The target is a type II toxin-antitoxin system RelE/ParE family toxin from the Rhizobium/Agrobacterium group.

Target sequence: MTTDGAVDVKEVIHLGQALKAYSAMPRTVRESFDKLITAIQNGKVVRKEDKTDLKGKLAGISELRFAFSTDTYRTYYAAEFEEVIFILHAGSKKSHKDGEIPREEIASLVKKRKSAEEYYRLHRAELKARFEVRRPNRARQPKDVC

Starting minibinder: VSEAEDDRRTRRRYRRLQRLYAEYEREKRRLRRAGRASRAANAALYRRYLRQLRRLGFNNATKIAPNDQ

Every structure and effect on binding here comes from computation rather than experiment.

## Candidate 1

Applied to the starting design, Y21H with Y46L is predicted to strongly disfavor binding. Binder Tyr21 only grazes target Tyr119, but Tyr46, on the second helix, packs against target Arg130 and Val133 and hydrogen-bonds to Arg134. Leucine cannot make that side-chain bond, which may matter, though the candidate has no reliable pose to check.

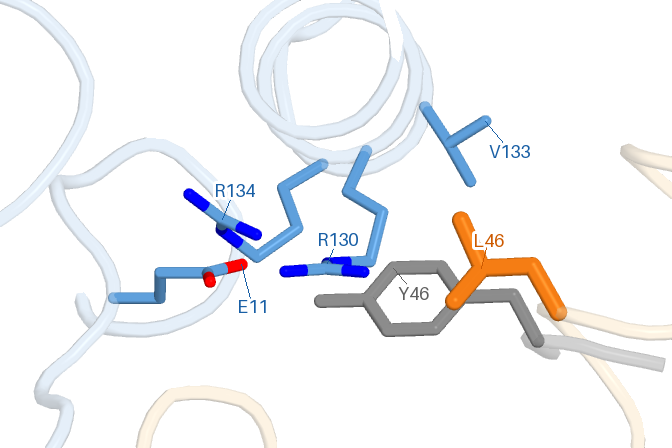
Y46L near target Arg130, Val133 and Arg134, with the old side chain gray, the new one orange and target residues blue. Only one of the repeated predictions is pictured each time, with dashes for its possible hydrogen bonds; a bond that most other predictions lack is treated as absent in the text.

## Candidate 2

In terms of predicted binding, Y24K with K63D is a big step backward. Binder Tyr24, on the first helix, brushes target Glu126 and Arg130, while Lys63, on the binder's strand, brushes target Val12. Such light contacts don't explain the loss, and no trustworthy pose emerges.

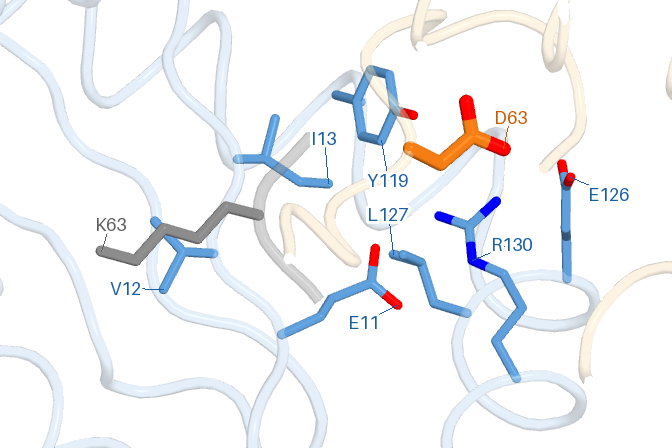
K63D, overlaid on the earlier pose, near target Glu11, Val12 and Ile13.

## Candidate 3

Introduce L50Y and N60D, and the model gives you a decline in binding. Binder Leu50 hardly reaches target Val133 and Arg134, whereas Asn60, in a loop, packs against and hydrogen-bonds to target Thr38. Aspartate adds charge and removes a hydrogen-bond donor, but with the pose uncertain, tyrosine's bulk could equally be responsible.

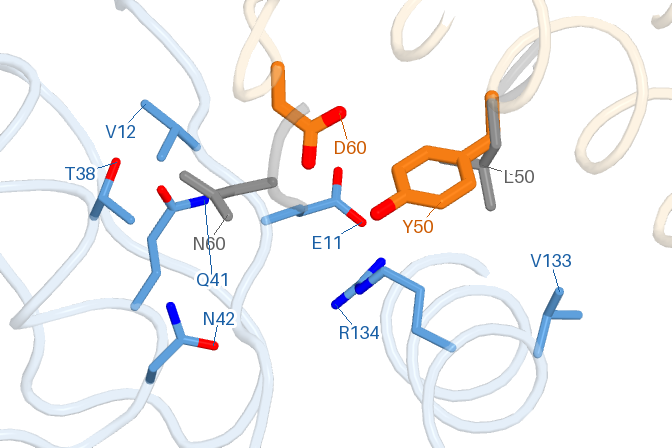
N60D and L50Y, overlaid on the earlier pose, near target Thr38, Gln41, Val133 and Arg134.

## Candidate 4

The E25D/Y46L variant should, by prediction, bind far less tightly than the best design so far. Binder Glu25 sits near the like-charged target Glu126, and aspartate keeps that charge. Losing the Tyr46 ring and hydroxyl is again a suspect, with no dependable pose to confirm it.

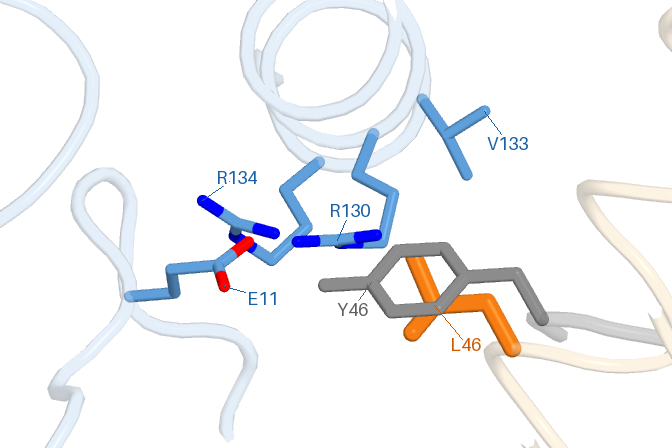
Y46L beside target Arg130, Val133 and Arg134.

## Candidate 5

The binder bearing Y46L and A65G is expected to stick much worse, and it cannot be placed with confidence. Binder Ala65 only skims target His14, though glycine could loosen the strand. Y46L has now accompanied large losses with different partners, which implicates it without isolating it.

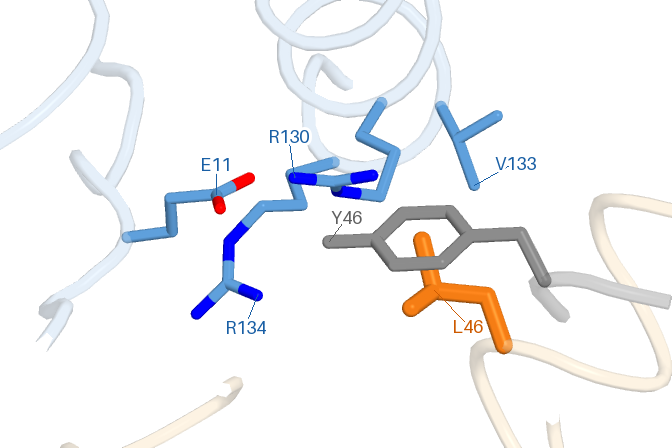
Y46L with target Glu11, Arg130, Val133 and Arg134.

## Candidate 6

Together, D6I and A43K weaken predicted binding. Binder Lys43 packs against target Val133, which alanine scarcely reached. However, Ile6 gives up the packing and salt bridge that Asp6 had with target Arg27, and binder Thr10 stops packing against target Arg30. Those first-helix losses probably outweigh the gain.

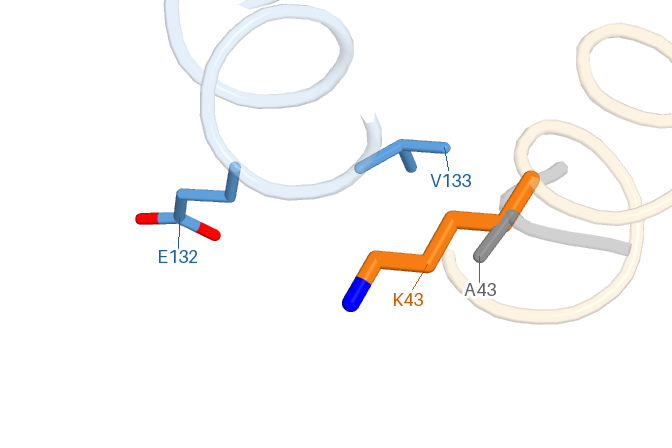
A43K near target Glu132 and Val133.

## Candidate 7

Applied to the best design so far, R47F with D68E is predicted to disfavor binding. Binder Arg47 packs against target Val133, and Asp68, in the tail, grazes target Gly16 and Ser115. A rigid ring may fit worse than arginine's flexible chain, but the uncertain pose leaves the cause open.

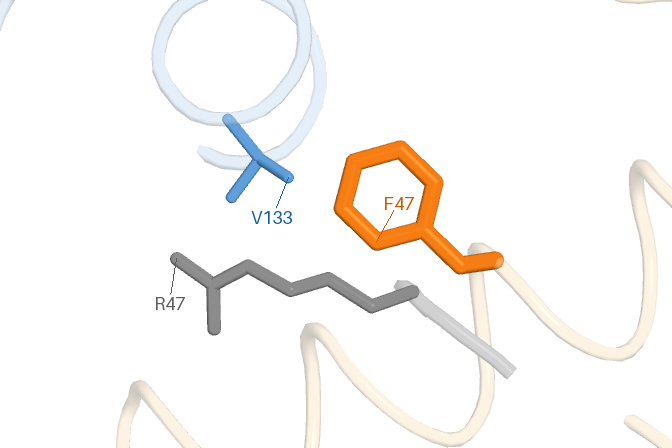
R47F beside target Val133.

## Candidate 8

In terms of predicted binding, K63A is a large improvement. Where binder Lys63 only brushed target Val12, Ala63 forms backbone-to-backbone hydrogen bonds with Val12 and His14, pairing the binder's strand with the target's. Removing a long, charged side chain probably lets the backbones close up. K63A is carried forward into the best design so far.

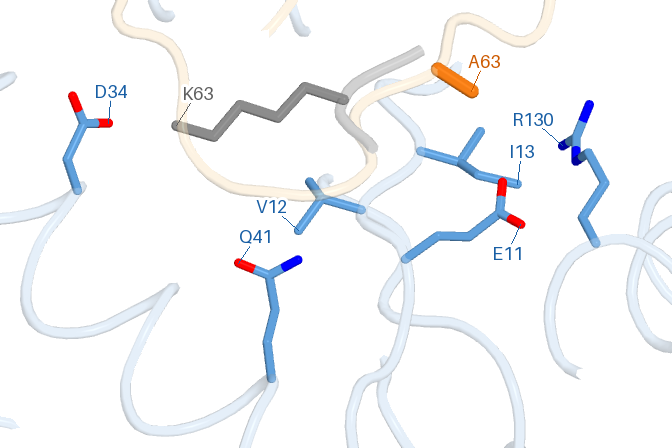
K63A near target Glu11, Val12 and Ile13.

## Candidate 9

Introduce T10Y and you get essentially no shift in predicted binding. Binder Tyr10 still packs against target Arg30 and adds Ser23, but lacks threonine's hydrogen bond to Arg30. Elsewhere, binder Tyr21 gains a hydrogen bond to target Arg130, while binder Asn67 leaves target Gly16. The trades seem to cancel, and Thr10 stays.

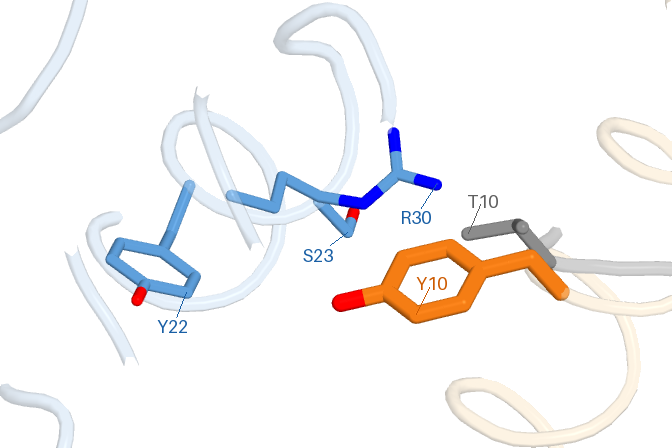
T10Y among target Tyr22, Ser23 and Arg30.

## Candidate 10

The L17N/A63D variant should bind far less tightly in the model. Binder Leu17 packs against target Leu19, a hydrophobic contact that polar asparagine loses. Asp63 only grazes target Val12 and Leu19, and the pose shifts. Binder residues 61, 63 and 65 lose backbone bonds to target Val12 and His14, and Asn67 leaves Gly16, although Tyr21 gains a bond to Arg130. Charge at 63 may hinder strand pairing, but L17N could share the blame.

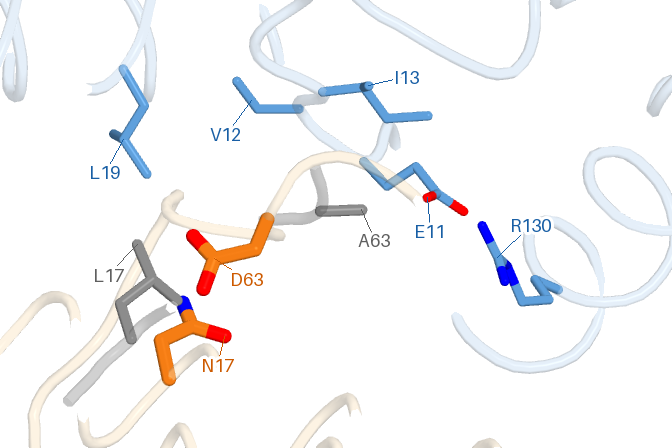
A63D and L17N near target Val12, Ile13 and Leu19.

## Candidate 11

The binder bearing Y24V is predicted to stick much worse, with no reliable pose. That is surprising, since binder Tyr24 makes only glancing contact with target Glu126 and Arg130. Perhaps the ring supports the binder's own fold, and valine is also a poor helix former.

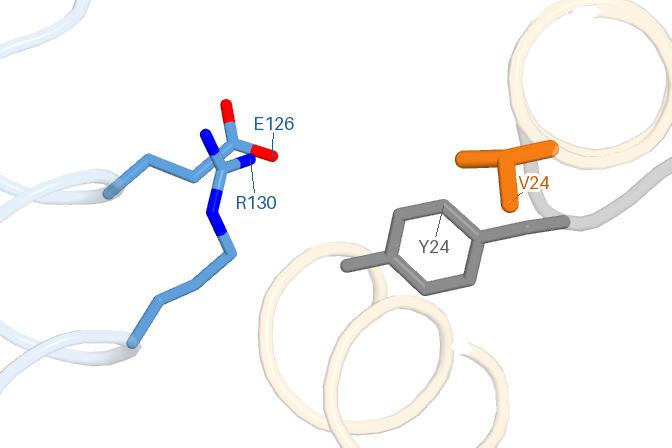
Y24V near target Glu126 and Arg130.

## Candidate 12

Together, E25M and Y46E sharply weaken predicted binding and leave the pose unresolved. Methionine removes the like-charge pairing with target Glu126, and glutamate might seem to suit target Arg130 and Arg134. Yet the pair loses out, suggesting that charge cannot replace binder Tyr46's aromatic packing.

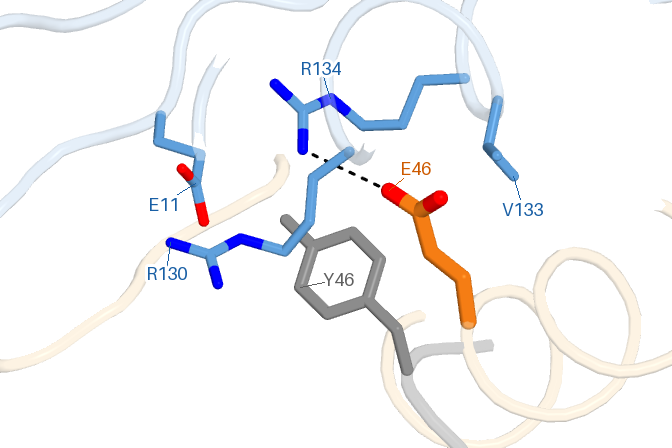
Y46E facing target Arg130, Val133 and Arg134.

## Candidate 13

Applied to the best design so far, Y24Q disfavors binding in the model. Binder Gln24 keeps no stable contact with the target, losing tyrosine's light touch on Glu126 and Arg130. Glutamine suits helices and costs less than valine, but the remaining loss suggests that the ring itself matters.

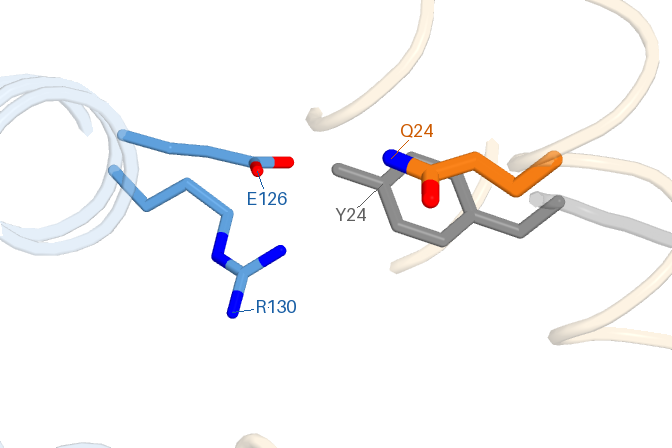
Y24Q near target Glu126 and Arg130.

## Candidate 14

In terms of predicted binding, T10Q with Q18W is neither a gain nor a loss. Binder Gln10 packs against target Arg30 without threonine's hydrogen bond. Trp18 keeps glutamine's contact with target Leu19 and adds Gly16, which binder Asn67 meanwhile releases. The extra bulk brings no apparent net benefit, and neither mutation is kept.

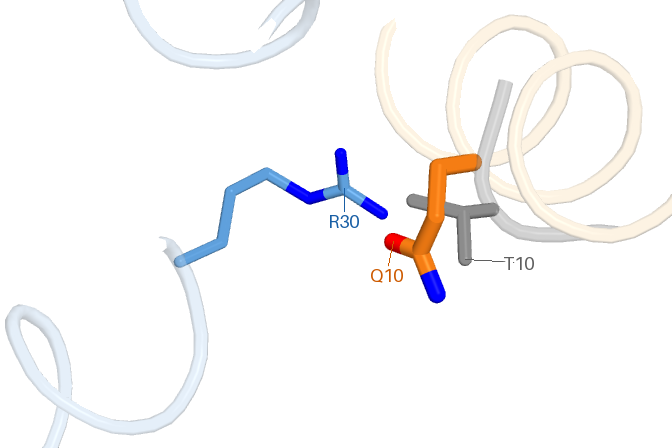
T10Q beside target Arg30.

## Candidate 15

Introduce A61V and I64V, and computed binding stays about the same. The pose moves, however. Binder Val61 packs against target Val12, giving up alanine's backbone bond there and its packing against Glu11 and Arg134. Residue 64 trades target Leu19 for Ile13, Leu15 and Tyr119, and bonds to the His14 and Gly16 backbone.

Binder Asn60 now bonds to Val12 and packs against Glu11, and Asn59 bonds to Gln41, while Ala63 loses Val12 and Ala65 loses His14 and Tyr119. The strand seems to slip by one residue into a comparable pairing. Neither mutation is kept.

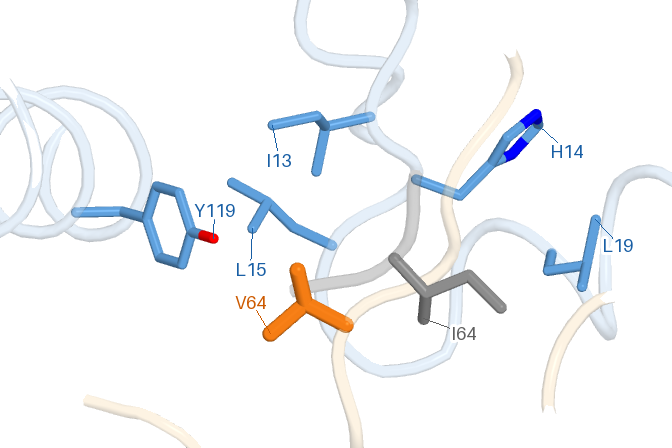
I64V among target Ile13, His14, Leu15, Leu19 and Tyr119.

## Candidate 16

The T62L/N67E variant should, by prediction, bind more tightly than the best design so far. Binder Leu62 packs against target Val12, which threonine hardly touched. In the tail, Glu67 exchanges asparagine's contact with target Gly16 for packing against Leu15 and a salt bridge to Lys112. Hydrophobic fit and charge pairing could each contribute, and both mutations are carried forward.

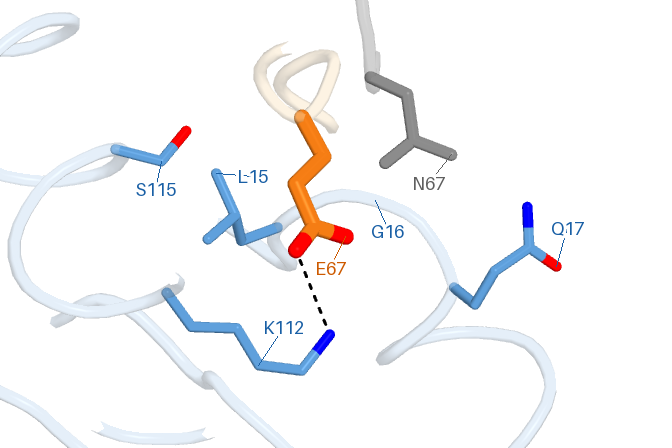
N67E near target Leu15, Gly16 and Lys112.

## Candidate 17

The binder bearing A61L and A65T is expected to stick worse than the best design so far. Binder Leu61 keeps alanine's contacts and adds target Val9. Thr65 adds target Ile13 and retains His14 and Tyr119, but loses the backbone bond to Gly16. The Asn60 hydrogen bond to target Gln41 and the Glu67 salt bridge to Lys112 also disappear. Larger side chains may unsettle both ends of the strand.

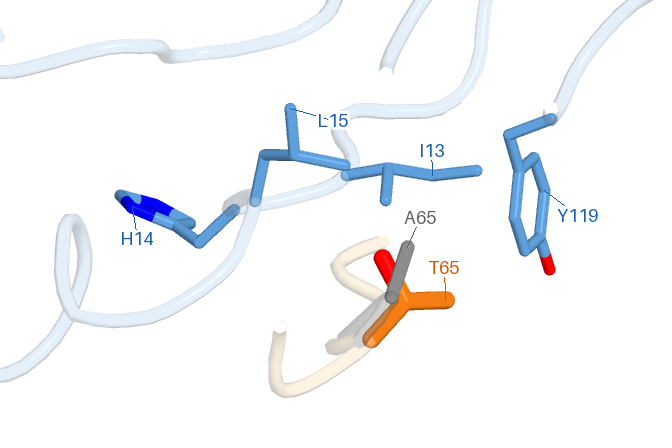
A65T among target Ile13, His14, Leu15 and Tyr119.

## What this target wants

The overall best is candidate 16, carrying T62L, K63A and N67E. It has a confident modelled interface and is predicted to bind far better than the start.

Final sequence: VSEAEDDRRTRRRYRRLQRLYAEYEREKRRLRRAGRASRAANAALYRRYLRQLRRLGFNNALAIAPEDQ

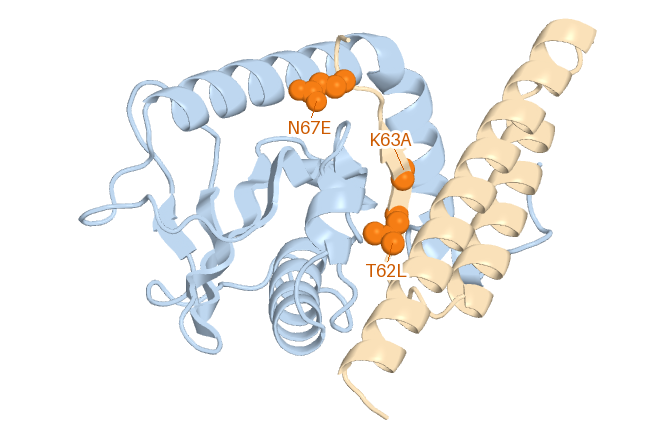
The final complex, with the target pale blue, the binder pale orange and side chains that differ from the start as orange spheres.

The predictions favor a binder strand whose backbone pairs with target Val12, His14 and Gly16 through positions 61, 63 and 65. Alanine suits all three, most clearly 63. Alongside it, they favor leucine at 62 against target Val12 and an acid at 67 facing target Lys112, a pair only tested together.

On the helices, the favored design keeps binder Asp6 against target Arg27, Leu17 and Tyr14 against Leu19, and Lys28 against Glu126. Binder Tyr46 presents a ring and hydroxyl to target Arg130, Val133 and Arg134, while position 10 tolerates several side chains.

The predictions argue against charge at 63, enlarging 61 and 65 together, and replacing Tyr46, though that was never tried alone. They also favor keeping Tyr24, however little of the target it touches.